# Fitting a helical minibinder to a lytic transglycosylase domain

The target, a lytic transglycosylase domain-containing protein from Burkholderiaceae: MNRSVLVDRFLATVILSLMPIAGGAVSTEVPRTPDFAHCYSSAAQYHGVNEVVLRAIAIRESTENPSAVNINSNGSKDVGVMQINSINLEELGIYGISEKHLWDACNNIYVGAWILRKHIDHSGNTWKAVGRYKSKTPSIRDEYAKEIESIVNVLIVTK

The starting design, a 91-residue minibinder: MTERERIKEQFAKIRLRAQRKIEELEKKNGGKLTPENMEEAFADFYEAKREIVEENADFFDDYDDDDDDDDDDFYLYDFLDDDDLDRRYRR

Backbone model:
């Protein structure tokens, strides 16, 4: 039995990527509703994705922080509420969207919904598609999907 | 010119047109895009992108999608209600 390895991987993932909202370790209060929360509904409706899933991703990726930025080891960066990776900027250029637009919370959420829609188009309307928002690697994908589902369950219960 | 180069030119024309459109929208809104601006940009260029891909379907159908062999055995959950998705599709 190797408890220390399992605990370290699970705890490191939770600590690095989420407020302790899901998974049962925290009081049951959801984060306060941000001023831009209406953008989850409009972006989800426009791109044909589930708005509660979209917000769960935002909570998991940045705690709904429009100023969040992370520099990745390959030199790319993750920007804003949905942590949009800069590698998407070439395709986003087809729509006239550039990095400067990603710092606005609503614009960032619209792009995040677009990314989620692409994964749903690829893999179907499944938790697998949600996991692919993070990674195509099955172990990382499936762990991420479980984390998002946990946040979704909290959001639904506390509405 | 090769088929790949011709397709790249088609996308380059869309990108230039999109950049001009976004610059106009930003001028109208004090240097910012609104949610309605984002929707307008996506709608206009979604159709153009779809047409290029469809016009060149043989090129894009030859892309091997090697990632699909690992997803048929293990769905974690069917978390989305089909009714919710039907209400959200605009087409």
């Amino acid at each position: 039995m190797n408890r220390s390895v399992l605990v370290d991987r699970f705890l490191a993932t939770v600590i690095l990527s989420l407020m302790p909202i899901a998974g049962g370790a925290v009081s049951t209060e959801v984060p306060r509703t941000p001023d831009f929360a209406h953008c989850y509904s409009s972006a989800a409706q426009y791109h044909g994705v589930n708005e509660v899933v979209l917000r769960a991703i935002a909570i998991r990726e940045s705690t709904e922080n429009p100023s969040a930025v992370n520099i990745n080891s390959n030199g790319s960066k993750d920007v804003g509420v949905m942590q949009i990776n800069s590698i998407n900027l070439e395709e986003l250029g087809i729509y006239g969207i550039s990095e400067k637009h990603l710092w606005d919370a609503c614009n960032n959420i619209y792009v995040g919904a677009w990314i989620l829609r692409k994964h749903i188009d690829h893999s179907g309307n499944t938790w697998k598609a949600v996991g692919r928002y993070k990674s195509k690697t099955p172990s990382i994908r499936d762990e991420y999907a479980k984390e998002i589902e946990s946040i979704v369950n909290v959001l639904i219960v506390t509405k | 010119m090769t088929e790949r180069e011709r397709i790249k030119e088609q996308f380059a024309k869309i990108r230039l047109r999109a950049q001009r459109k976004i610059e106009e929208l930003e001028k109208k809104n004090g240097g910012k895009l609104t949610p309605e601006n984002m929707e307008e940009a996506f709608a206009d260029f979604y159709e153009a992108k779809r047409e290029i891909v469809e016009e060149n379907a043989d090129f894009f159908d030859d892309y091997d999608d090697d990632d699909d062999d690992d997803d048929d055995d293990f769905y974690l959950y069917d978390f989305l209600d089909d009714d919710d998705l039907d209400r959200r599709y605009r087409r």

The site was a largely helical surface of the target, with an aromatic patch (Tyr46, Tyr110 and Trp114) beside the stretch from Gly93 to Ile97. The binder's first helix ran along that stretch and reached target Lys100 and His101, while its second lay across the aromatics. All structures and effects on binding described here were computed, not measured in an experiment. Each candidate was built on the current lead, the best design up to that point, and compared with it.

## The second helix and the aromatic patch

The first candidate was E39A. Binder Glu39 had rested against target Tyr46 and Tyr110, with a backbone hydrogen bond to the former and another hydrogen bond to the latter. Computed binding went down sharply, and the binder could not be placed reliably. Alanine has neither glutamate's reach nor its carboxylate, so the starting design may have depended on that extra hold on the tyrosines.

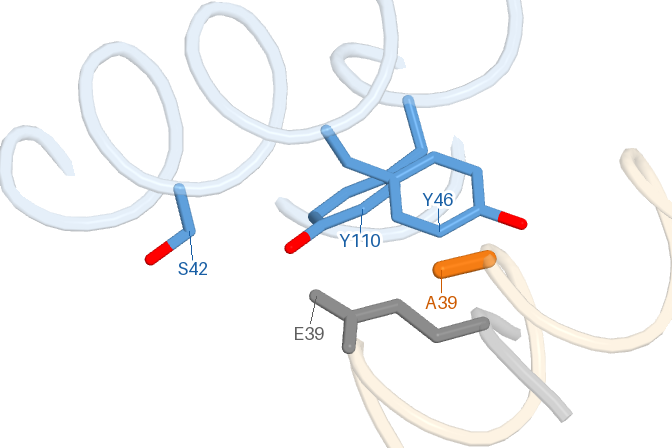
E39A beside target Ser42, Tyr46 and Tyr110, with the old side chain in gray, the new one in orange and target residues in blue. Dashes in these pictures mark polar contacts in a single prediction; the text goes by what most predictions agree on, which may be fewer bonds.

M38Y/F42V altered two hydrophobic residues. Binder Met38 had touched target Ile97, Asn107 and Tyr110, and Phe42 had sat among Tyr46, His47, Tyr95, Ile97 and Trp114. The pair scored far below the starting design, with no dependable binding geometry. A rigid tyrosine might crowd a space suited to flexible methionine, and valine would fill much less room than phenylalanine. Either could have been responsible.

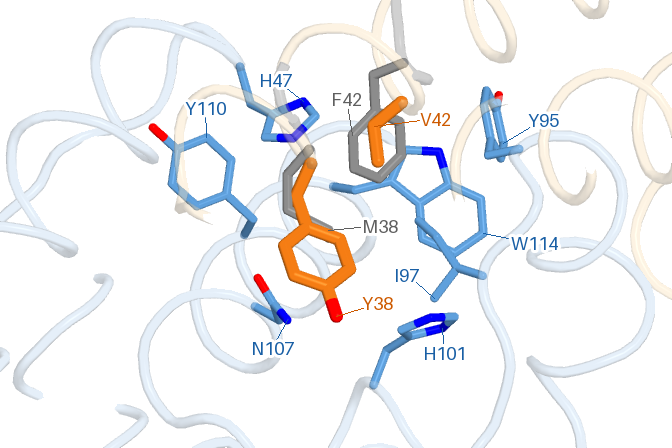
M38Y/F42V laid onto the earlier pose, among target His47, Tyr95, Ile97, Asn107, Tyr110 and Trp114.

## An outlying loop and the polar edge

L80N replaced a binder loop leucine that had no consistent contact with the target. It scored above the starting design and became the current lead. Asn80 only grazed target Gly48, Val49, Asn50 and Asn125, but the binder repositioned, and its Asp68 and Asp72 formed salt bridges with target Arg132 and Lys128. The benefit was probably indirect, perhaps because a polar residue let this acidic region settle differently.

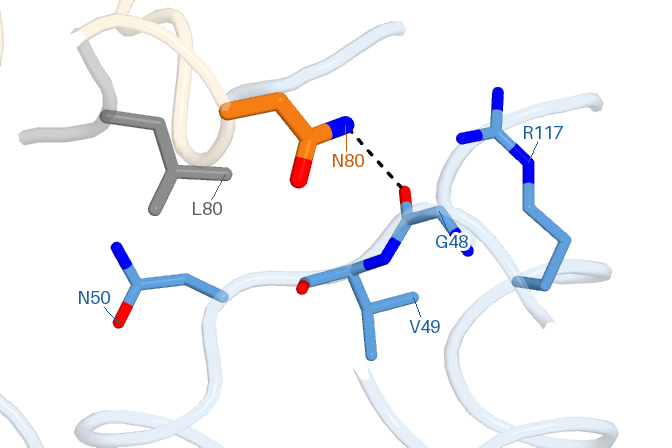
L80N near target Gly48, Val49, Asn50 and Arg117, with the old binder laid onto the new pose.

Next came E26D/N80D. Binder Glu26 had formed a salt bridge with target Lys100 and a hydrogen bond with His101, while Asn80 had its light contacts around target Asn50. Computed binding fell a long way, leaving the complex uncertain. Aspartate keeps glutamate's charge but is one carbon shorter, so it may have failed to reach both partners. Extra negative charge at position 80 could also have hurt.

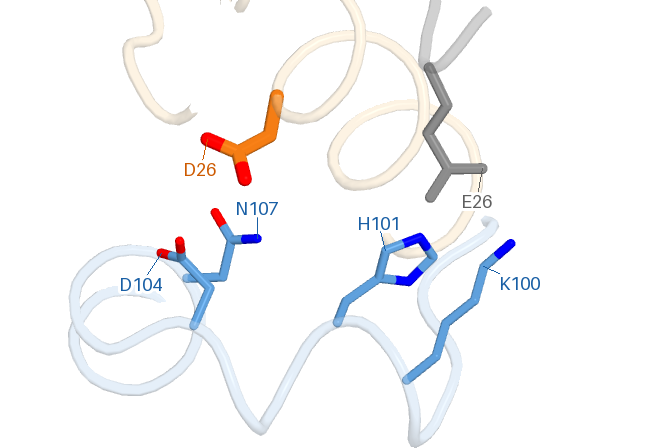
E26D laid onto the earlier pose, near target Lys100, His101, Asp104 and Asn107.

## Around Ile94 and Tyr95

E26Q/F45W removed the charge facing target Lys100 and enlarged binder Phe45, which had leaned on target Ile94 and Tyr95. This candidate landed far below the current lead and gave no trustworthy structure. Glutamine cannot form a salt bridge, and tryptophan may have been too bulky, though the two effects could not be separated.

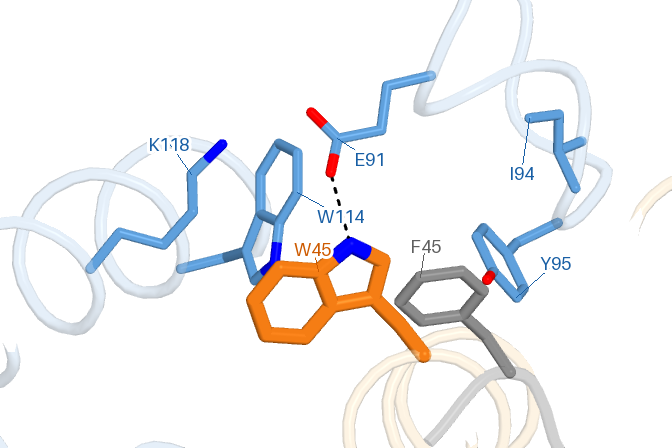
F45W with target Glu91, Ile94, Tyr95, Trp114 and Lys118.

E39K/F45W/D66F combined that tryptophan with a charge reversal at binder Glu39, next to target Tyr46 and Tyr110. It also replaced binder Asp66, which had hydrogen-bonded to target His122 and paired with Arg132 and Lys136. Computed binding dropped steeply, and no reliable arrangement emerged. Phenylalanine could keep none of Asp66's polar bonds, a plausible cost, but any of the three substitutions might have contributed.

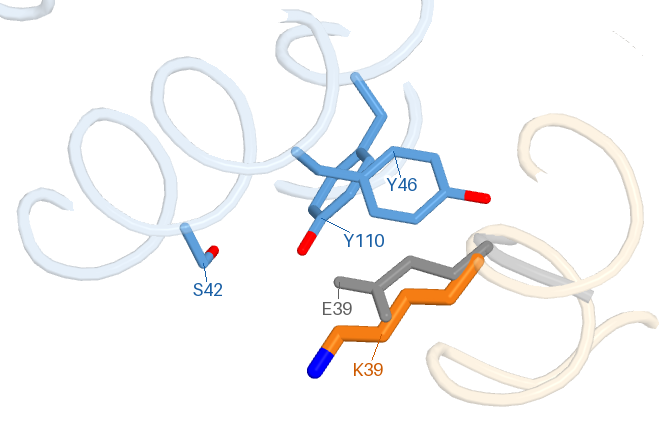
E39K beside target Ser42, Tyr46 and Tyr110.

In A41K/F45Q, binder Ala41 had only brushed target Tyr95, whereas Phe45 had lain against both Ile94 and Tyr95. The result scored far below the current lead, with the binder's position unresolved. Two long polar side chains may have been a poor match for this largely nonpolar surface.

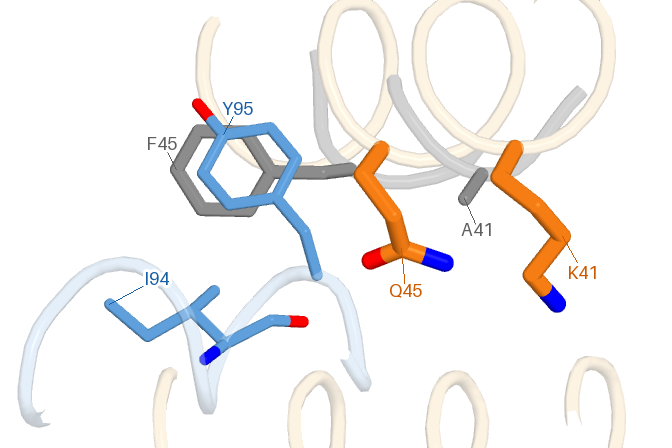
A41K/F45Q next to target Ile94 and Tyr95.

E26H/F42M/D64Y changed the binder's partner for target Lys100 and His101, its phenylalanine in the aromatic patch, and an aspartate that had skimmed target His122. Computed binding went down heavily, again without a credible model of the complex. Histidine lacks the negative charge and methionine lacks the flat ring, so two established contacts were probably compromised together. The part played by Tyr64 was unknown.

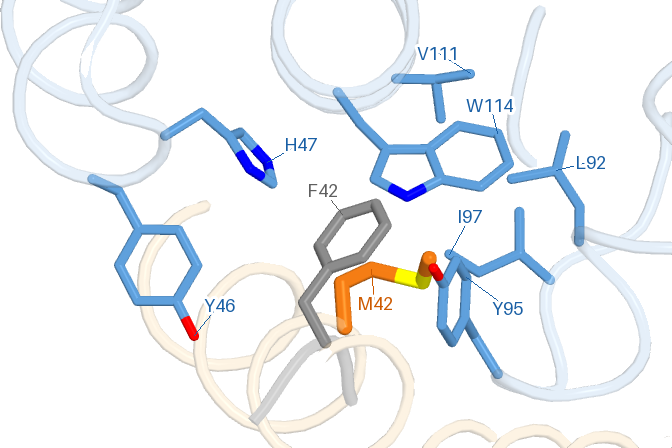
F42M laid onto the earlier pose, among target Tyr46, His47, Leu92, Tyr95, Ile97, Val111 and Trp114.

F11Y added a hydroxyl to a binder ring that had rested on target Ile94. It scored below the current lead. Tyr11 kept that contact, but the binder moved and its Asp72 lost the salt bridge to target Lys128. A hydroxyl may be unwelcome beside isoleucine, although the contacts offered no clear explanation.

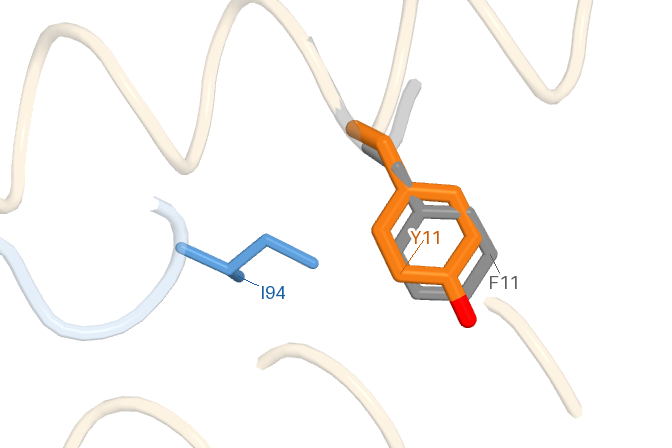
F11Y against target Ile94.

## The acidic stretch and the flanks

Y46R/D69E replaced the binder's own Tyr46, which had no lasting target contact, and its Asp69, which had formed a salt bridge with target Arg141. Computed binding went up substantially, and both substitutions joined the current lead.

Binder Arg46 lightly touched target Tyr46 and Tyr95. Glu69 held no steady contact, and neighboring Asp70 took over the bridge to Arg141, while the link from binder Asp72 to target Lys128 disappeared. Arginine can interact favorably with aromatic rings, but these modest changes did not explain so large a gain, and neither substitution was tested alone.

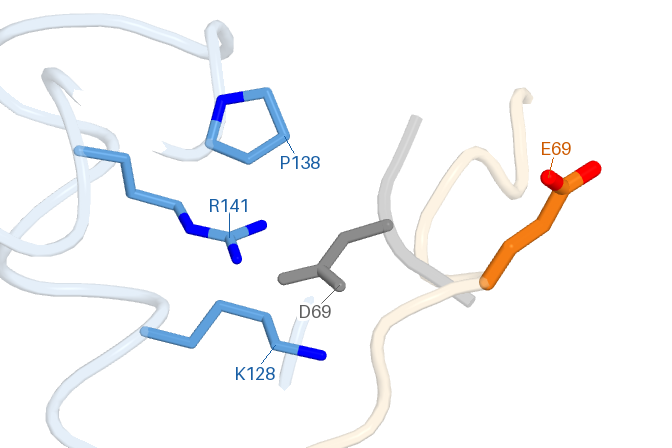
D69E near target Lys128, Pro138 and Arg141.

Q19E/P35Q changed binder Gln19, in slight contact with target Gly96, and Pro35, which had sat against target Tyr110. It scored about level with the current lead and was not kept. Glu19 stayed marginal, while Gln35 touched Ser42 as well as Tyr110. In a shifted pose, binder Phe45 regained contact with target Ile94, but Glu39 lost its hydrogen bond to Tyr110, Phe42 left Ile97 and Phe79 left Asn50. Gains and losses may have canceled.

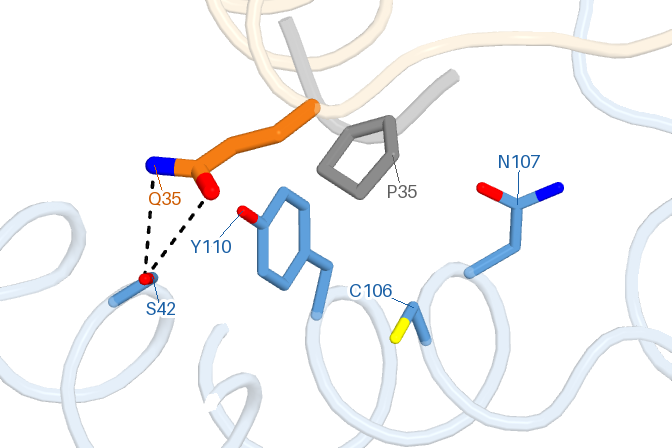
P35Q with target Ser42, Cys106, Asn107 and Tyr110.

Y77V shrank a binder side chain that had lain against target Trp127. Computed binding was essentially unchanged, so the current lead stayed. Valine still reached the tryptophan, suggesting that a ring was unnecessary there. The binder also shifted, with Asp70 losing target Arg141 and Tyr89 losing target Val52, at no evident net cost.

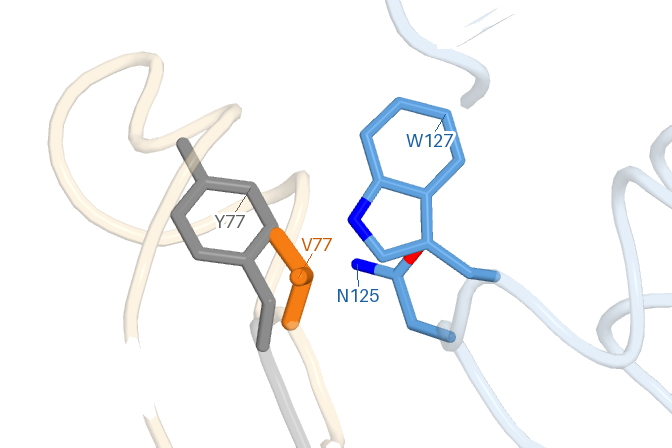
Y77V beside target Asn125 and Trp127.

## Both ends of the helical interface

I14V/P35Q shortened binder Ile14, which had just reached target Ile94, and again replaced the proline beside target Tyr110. This combination scored far below the current lead.

Gln35 hydrogen-bonded to target His38 and Ser42 and touched Cys39 and Tyr110, but Val14 had no steady partner. As the binder shifted, its Phe11 and Lys49 left target Ile94, and Lys49 lost its salt bridge to Glu91, although Phe45 picked up Ile94. Since P35Q had been tolerated alongside Q19E, the valine or this particular pairing was the likelier problem, possibly by loosening the packing around Ile94.

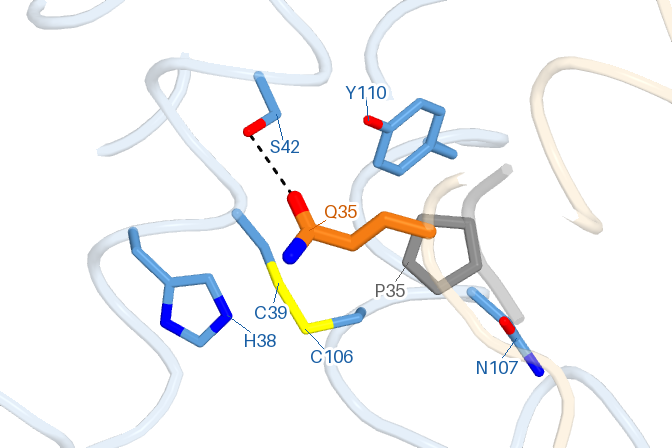
P35Q among target His38, Cys39, Ser42, Cys106, Asn107 and Tyr110.

P35Q/E39A/F45T reworked the binder's second helix. Pro35 had touched target Tyr110, Glu39 had bonded to target Tyr46 and Tyr110, and Phe45 had contacted Tyr95. Computed binding went up, and this became the current lead.

Gln35 hydrogen-bonded to target Ser42 and the backbones of Cys39 and Cys106 while staying against Tyr110. Ala39 still touched both tyrosines, and Thr45 met Ile94 and Tyr95. In the new pose, binder Ile22 reached target Ile97, and Phe42 traded target Tyr46 and His47 for Tyr110. Binder Asp70 let go of target Arg141.

E39A alone had been very damaging in the starting design, so context evidently mattered. Smaller residues at 39 and 45 may have let the helix reseat, with Gln35 supplying a replacement polar anchor, but no single substitution could take the credit.

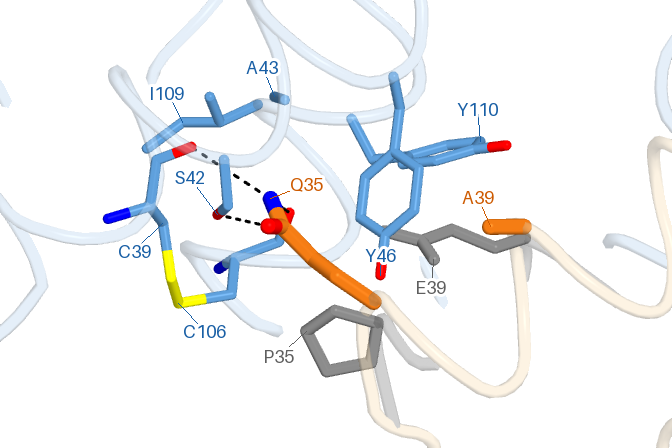
P35Q/E39A with target Cys39, Ser42, Ala43, Tyr46, Cys106, Ile109 and Tyr110.

## The fourth helix

R88K exchanged one positive side chain for another where binder Arg88 had formed a salt bridge with target Glu149. The candidate scored about the same as the current lead and was not adopted. Lys88 made no consistent contact, while binder Asp70 recovered target Arg141 and Phe79 met target Val53. The Glu149 bridge therefore seemed dispensable, or at least replaceable.

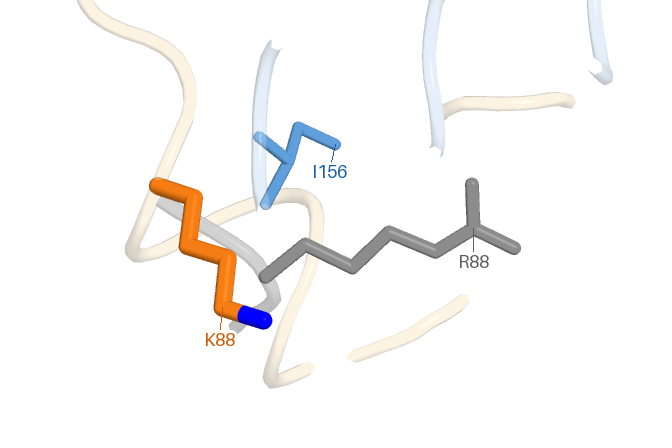
R88K near target Ile156, with the old binder laid onto the new pose.

## What this target wants from a binder

The best design overall carried P35Q/E39A/F45T/Y46R/D69E/L80N and scored far above the start, with a confidently predicted interface.

Its sequence: MTERERIKEQFAKIRLRAQRKIEELEKKNGGKLTQENMAEAFADTREAKREIVEENADFFDDYDDDDDEDDDDFYLYDFNDDDDLDRRYRR

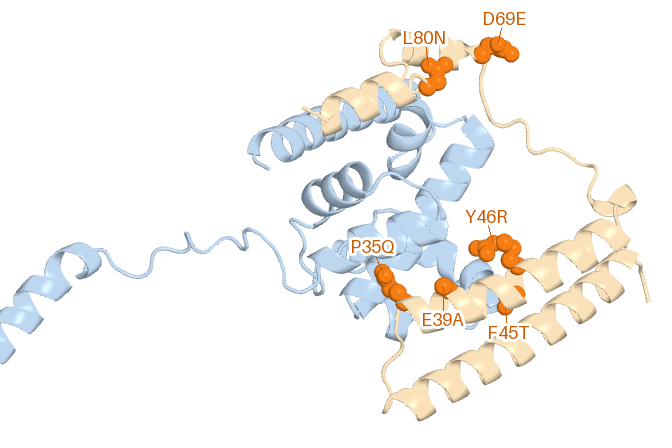
The final complex, with the target in pale blue, the binder in pale orange and side chains that differ from the start as orange spheres.

The predictions favored a nonpolar center on the binder's first two helices. Binder Phe11, Ala18 and Ile22 covered target Ile94 to Ile97, Met38 met Ile97 and Tyr110, and Phe42 sat among Tyr95, Ile97, Tyr110 and Trp114. They also favored keeping polar anchors around that center: binder Glu26 for target Lys100 and His101, Lys49 for Glu91, and Asp66 for Lys136. Gln35, with small side chains at 39 and 45, was favored as a set. Further out, asparagine was preferred to leucine at 80, Arg46 and Glu69 helped as a pair, and positions 77 and 88 tolerated the substitutions tried.

The computed results argued against tyrosine at 11 and against removing Glu39 without other changes. They also cautioned against replacing Glu26, Met38, Phe42 or Asp66, shortening Ile14, or putting tryptophan or glutamine at 45, though each of those warnings came from candidates with several substitutions.